The target is a protein from Pseudomonadota that contains an Activator of Hsp90 ATPase homologue 1/2-like C-terminal domain. Its binding site combines a strand near the N-terminus with a neighboring helical surface.

Target sequence: MITLHHAIKIAAPRAAVYHALTDIAQMAAWHAGKVEGEIAEGAILTLRPKSDTHFSWRTETLEANARIVQTSLVETDSQPGKTLTFTLADLDDGRTLVALSHGEWAPNDAHLPFCNTYWGEVLFHLKNFLESA

Starting minibinder, 72 residues: GMTIEEFIERFLKAIEEDENFGDNFVASYIESDDEVEFWIIDEDGNEVLSFTFYADEDEEETFEEFLELLKQ

The structures here are computed, so read every effect on binding as a prediction, not a measurement.

The binder's first strand pairs with the target's strand, with backbone hydrogen bonds from binder A27 and Y29 to target A7 and H5. Binder V26 rests against target I8, L123 and F124, and binder I30 against target I2 and L4. Nearby, the binder's first helix and the following loop meet the target's basic K9, R95 and K127. All mutations are in the binder, and each mutant is built on and compared with the baseline, the best design so far.

The first mutant combines D23L and D42N. Loop residue D23 forms a salt bridge with target R95, while D42, in the second strand, grazes target F124. Predicted affinity decreases, and the mutant cannot be placed reliably on the target. Leucine has no charge to offer arginine, a plausible cost, although both mutations remove an acid.

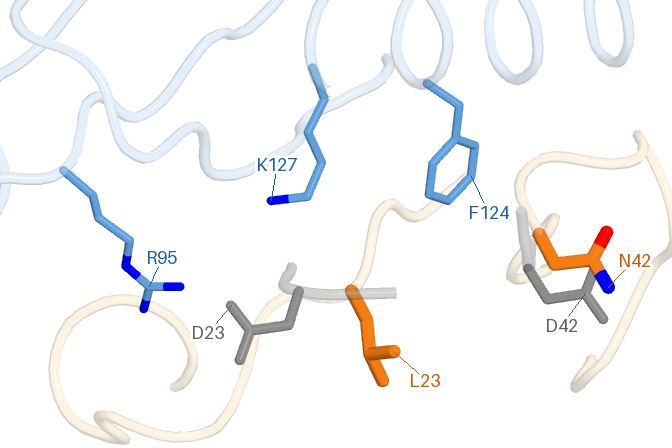
D23L and D42N laid onto the baseline pose, with old side chains in gray, new ones in orange, and target R95, F124 and K127 in blue. The close-ups each come from a single predicted structure, whose polar contacts are dashed; the description keeps to bonds found in a majority of the models.

Next come N24G and Y29F. Loop residue N24 brushes target F124; Y29 lies against target H5 and hydrogen-bonds to it beyond the backbone pairing. The pair is predicted to impair binding, leaving the docking uncertain. Glycine may loosen the loop, and phenylalanine lacks tyrosine's hydroxyl, but the effects cannot be separated.

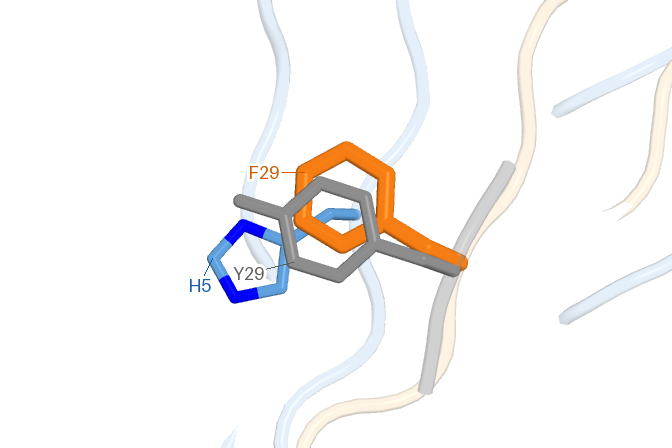
Y29F beside target H5.

N24K and A27V alter the same loop residue near target F124 and the alanine paired with target A7. The result is lower predicted affinity, with no dependable bound arrangement. An added positive charge may be unwelcome near this basic part of the target, and valine needs more room than alanine.

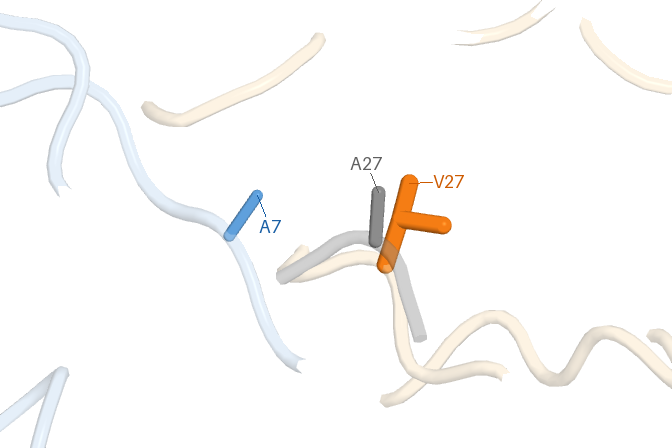
A27V across from target A7.

E16D shortens a first-helix side chain that just reaches target K9, and G22V replaces a loop glycine whose backbone hydrogen-bonds to target K127. Together they are predicted to impair binding. The new contacts are uncertain, but valine might resist a backbone shape that glycine adopts easily.

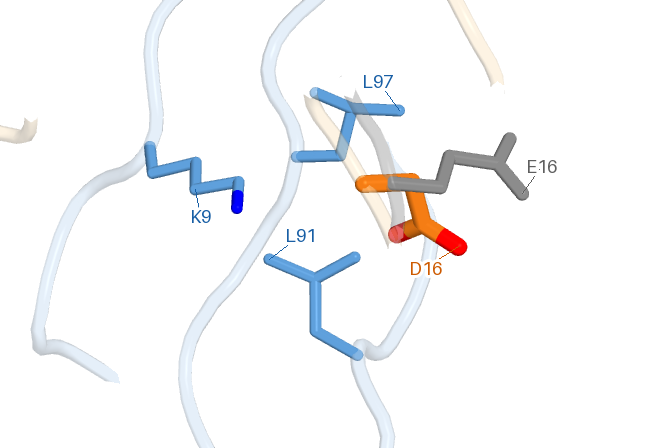
E16D with target K9, L91 and L97.

Y29D replaces the ring lying against target H5, while D42E lengthens the acid at the edge of target F124. Predicted affinity falls, and no convincing complex emerges. Aspartate offers little packing surface and is a poor strand former, so it may unsettle the pairing.

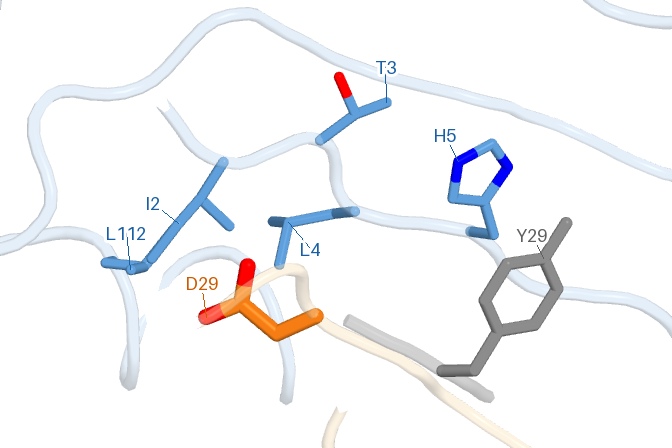
Y29D overlaid on the baseline pose, near target I2, T3, L4, H5 and L112.

Now consider E19G with S32Y, both in loops. The backbone of E19 hydrogen-bonds to target R95, and S32 only skims target M1 and I2. Predicted affinity increases greatly, and this mutant becomes the baseline.

Y32 now rests against target I2, while G19 has no lasting target contact. Elsewhere, binder E16 gains salt bridges with target K9 and R95, as binder I15 and D18 lose their backbone hydrogen bonds to K9. The backbone hydrogen bond to target K127 passes from binder G22 to D23. Tyrosine probably covers hydrophobic surface that serine cannot, and glycine may let the helix and loop settle into better charge pairing. Neither mutation is tested alone, so the credit belongs to the pair.

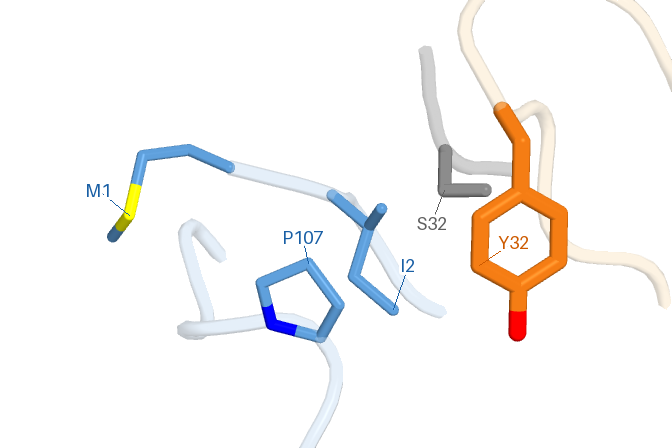
S32Y with target M1, I2 and P107.

On this baseline, E16H replaces the acid bridging target K9 and R95, and A55D changes a loop residue with no persistent target contact. The combination is predicted to impair binding severely, and its position on the target is unresolved. Mostly neutral histidine is probably a poor substitute for glutamate between two positive charges.

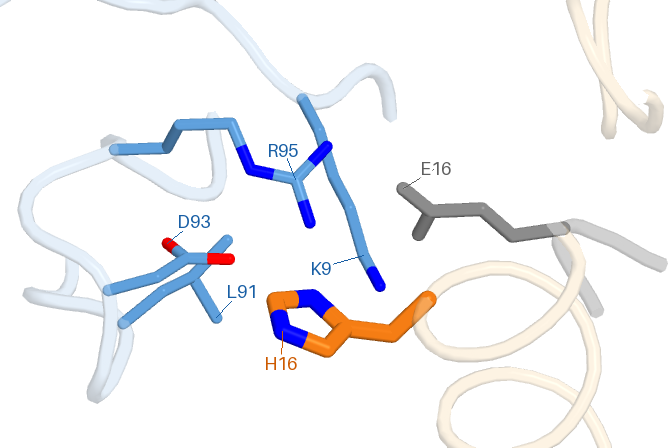
E16H laid onto the baseline pose, with target K9, L91, D93 and R95.

E16H is then paired with A27V, changing both the partner of target K9 and R95 and the strand residue opposite target A7. Predicted affinity drops sharply. H16 lies against target A7, I8, K9 and L97 and makes a backbone hydrogen bond to K9, while V27 keeps the strand pairing. Binder D23 trades a salt bridge with target K127 for one with K9. Binder K13 pairs with target D92, but binder E17 brings a like charge close to that same acid. The new contacts apparently fail to repay the lost salt bridges.

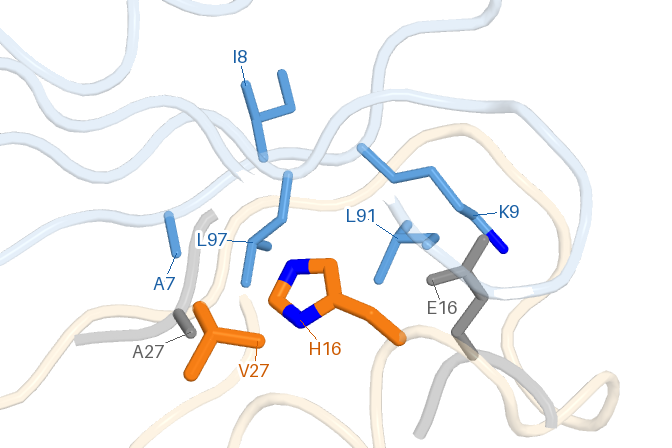
E16H and A27V near target A7, I8, K9, L91 and L97, with the old binder laid onto the new pose.

V26L enlarges the side chain nestled among target H6, I8, L123 and F124, and Y29M replaces the ring on target H5. These mutations are predicted to impair binding. L26 reaches target G120 but leaves H6; M29 keeps the backbone pairing and packing with H5 but loses the additional hydrogen bond. Despite new contacts from binder I4, L12 and N24, D23 loses its salt bridges to target R95 and K127. One reading is that the altered strand shifts the binder at the expense of its charge pairs.

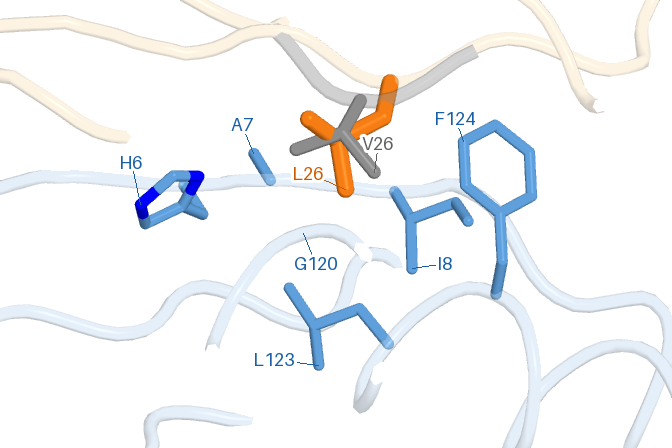
V26L among target H6, A7, I8, G120, L123 and F124.

N24F and Y32F put phenylalanine at two loop positions, one lightly touching target F124 and K127, the other resting on target I2. A large decrease in predicted affinity follows, without a trustworthy model of the complex. Since F32 retains an aromatic ring, suspicion falls on the lost hydroxyl or the replacement of N24.

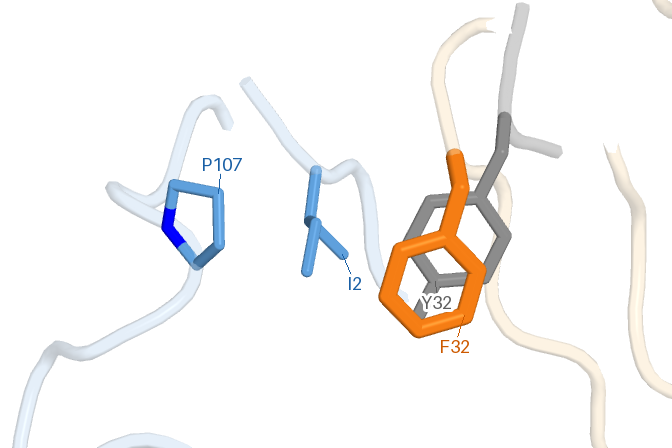
Y32F beside target I2 and P107.

L12Y changes a first-helix residue at the fringe of target K9 and L97, while V26T changes the valine against target I8, L123 and F124. Predicted affinity decreases steeply, and the binding geometry is unclear. Threonine matches valine's shape, but its hydroxyl may be costly to bury in a hydrophobic patch. The bulkier Y12 could also contribute.

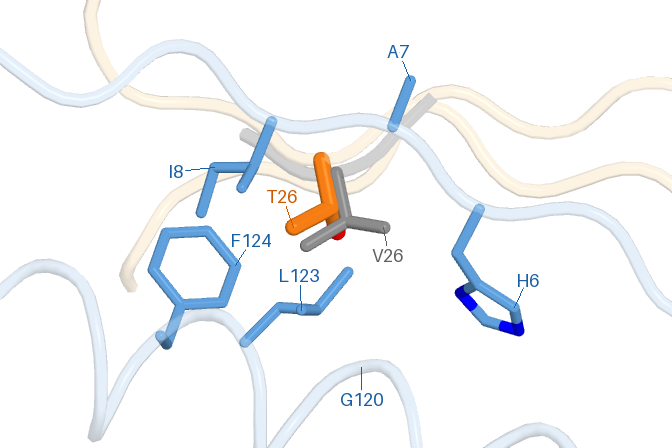
V26T with target H6, A7, I8, G120, L123 and F124.

E16K reverses the charge facing target K9 and R95, and A27L enlarges the residue paired with target A7. This mutant is predicted to impair binding greatly. No reliable contacts can be read, but lysine would be expected to repel both of glutamate's former partners.

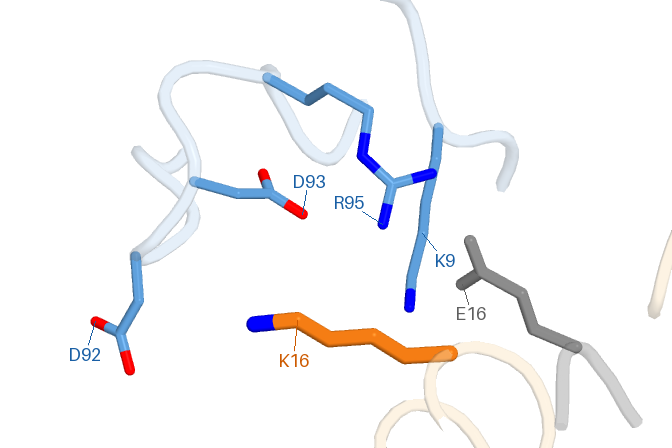
E16K superimposed on the baseline pose, with target K9, D92, D93 and R95.

N24R and E43D both lie near target F124: N24 brushes it and target K127, while loop residue E43 leans on it. Predicted affinity is much lower, with no settled docking. Arginine may repel K127, and aspartate has one less methylene group to lay against the ring.

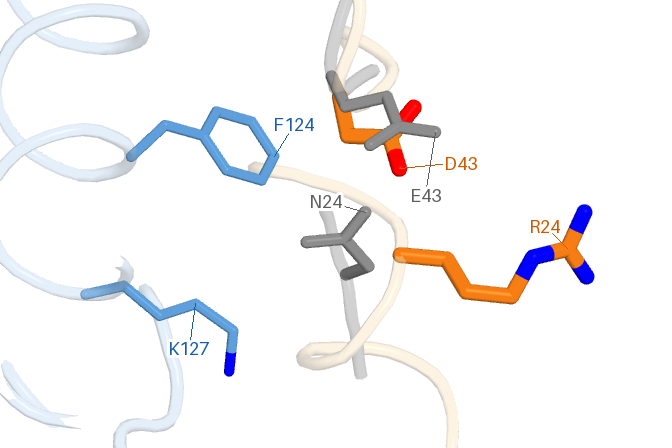
E43D and N24R near target F124 and K127.

A27E and Y29D introduce acids at the strand positions paired with target A7 and H5. They are predicted to impair binding strongly, and the complex is poorly defined. Backbone hydrogen bonds still depend on side chains that support the strand, and two nearby negative charges, together with the loss of a ring, may undermine it.

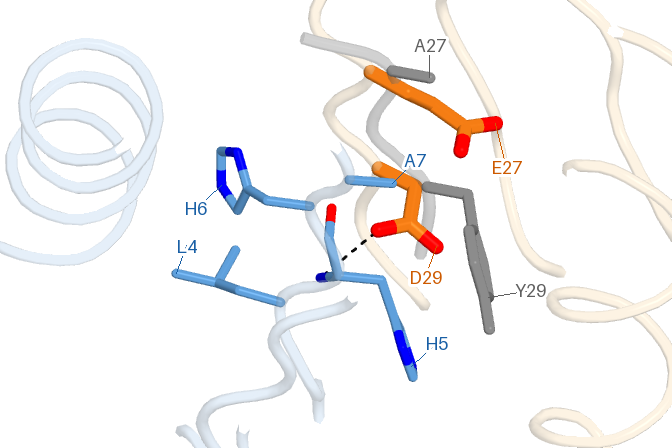
Y29D and A27E along target L4, H5, H6 and A7.

Y29H exchanges the ring on target H5 for a smaller one, and E43M removes the charge from the side chain against target F124. Predicted affinity falls a long way. With no credible bound structure, contacts cannot explain why; both replacements could in principle pack against a ring.

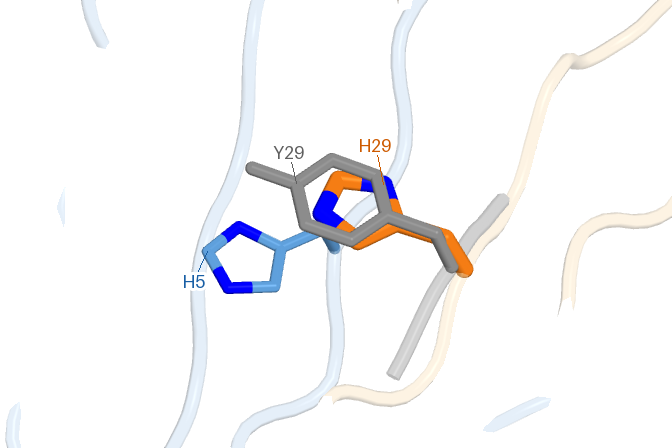
Y29H next to target H5.

D23Y and F25H alter the loop leading into the first strand. D23 bridges target R95 and K127, though it also sits near the like charge of target E131; F25 grazes target A7, I8 and F124. The pair is predicted to impair binding markedly, and its placement is doubtful. Losing the salt bridges probably outweighs any relief from repulsion, and histidine may support the loop less well than phenylalanine.

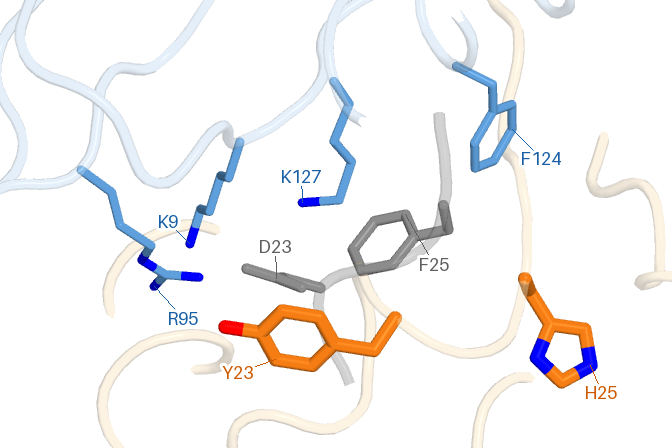
D23Y and F25H laid onto the baseline pose, with target K9, R95, F124 and K127.

I8V, in the binder's first helix, comes with V48K, in its third strand. Neither original residue keeps contact with the target. The mutations are predicted to improve binding, and both join the baseline. The new side chains make no sustained target contact either, so the interface does not explain the gain. An effect on the binder's own packing or surface charge is possible.

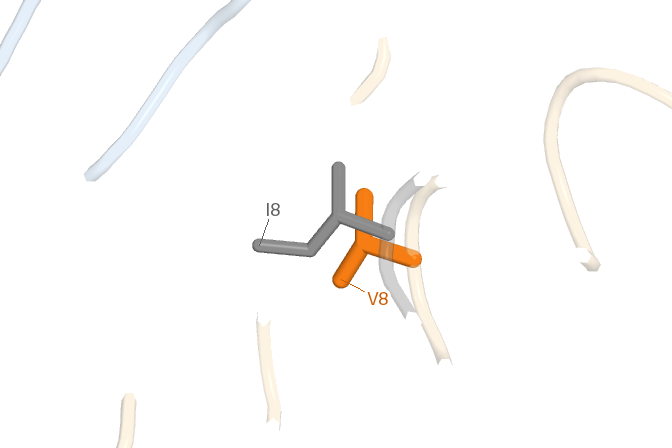
I8V in the binder, with no target residue close enough to draw.

F21L and F63V shrink two phenylalanines, in a loop and the second helix, that have no regular contact with the target. Predicted affinity decreases greatly. Their replacements also stay out of the interface, yet binder E16 loses its salt bridges and lies against target L91, and binder W39 leaves target L4. Binder I15 and E17 gain backbone hydrogen bonds to target K9. The rings may therefore brace the fold that positions the contacting residues.

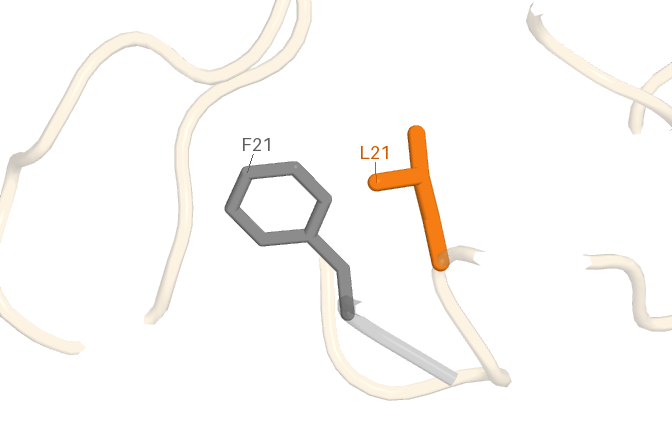
F21L in the binder, with no target residue near enough to show.

A27P changes the residue paired with target A7, and E43Q neutralizes the one leaning on target F124. This combination is predicted to impair binding severely, and it yields no reliable complex. Proline lacks a backbone amide hydrogen and fits strands poorly, making disrupted pairing a likely cause, though E43Q may share responsibility.

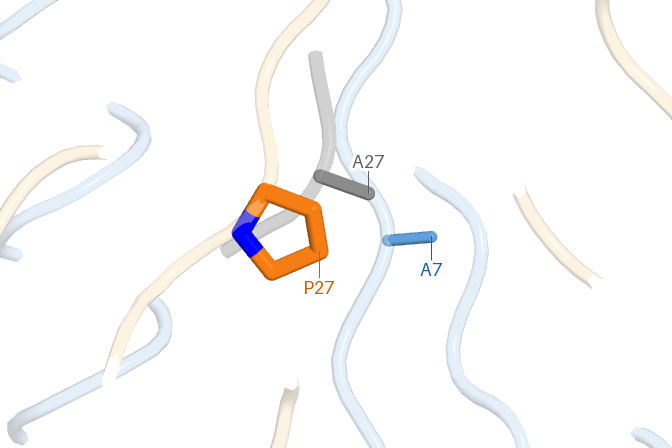
A27P opposite target A7.

The best design overall carries I8V, E19G, S32Y and V48K. Its predicted affinity is far higher than that of the starting design, and its interface is modeled with confidence.

Final sequence: GMTIEEFVERFLKAIEEDGNFGDNFVASYIEYDDEVEFWIIDEDGNEKLSFTFYADEDEEETFEEFLELLKQ

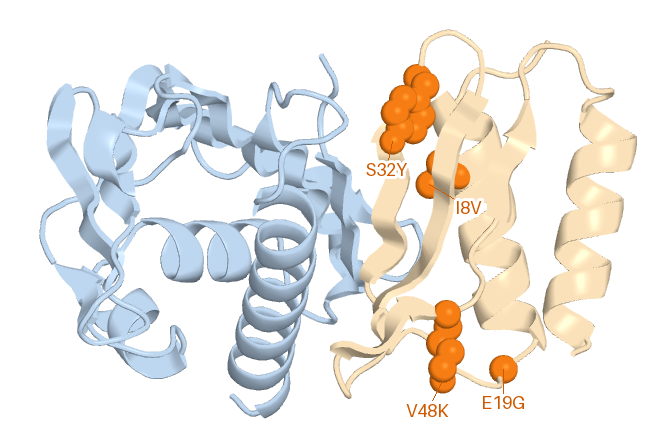
The whole final complex, with the target in pale blue, the binder in pale orange and the side chains that differ from the start as orange spheres.

For this target, the predictions favor a binder strand that pairs with target H5 and A7, with a small alanine at binder position 27 and tyrosine at 29, while binder S28 hydrogen-bonds to target H6. Hydrophobic contacts flank the pairing: a compact valine at 26 against target I8, L123 and F124, isoleucine at 30 against target I2 and L4, and tyrosine at 32 against target I2. Binder E43 rests on target F124. Binder W39, I41 and E47 meet target N116, although no mutant tests them.

The predictions also favor acids at binder positions 16 and 23, with glutamate reaching target K9 and R95 and aspartate reaching target R95 and K127, perhaps helped by glycine at 19. Because the mutations come in pairs, rules for single positions remain inferences. With that caution, the models argue against removing or reversing those charges, putting acids or proline at 27 or an acid at 29, making 26 larger or polar, and trimming the aromatic residues that may hold the binder in shape.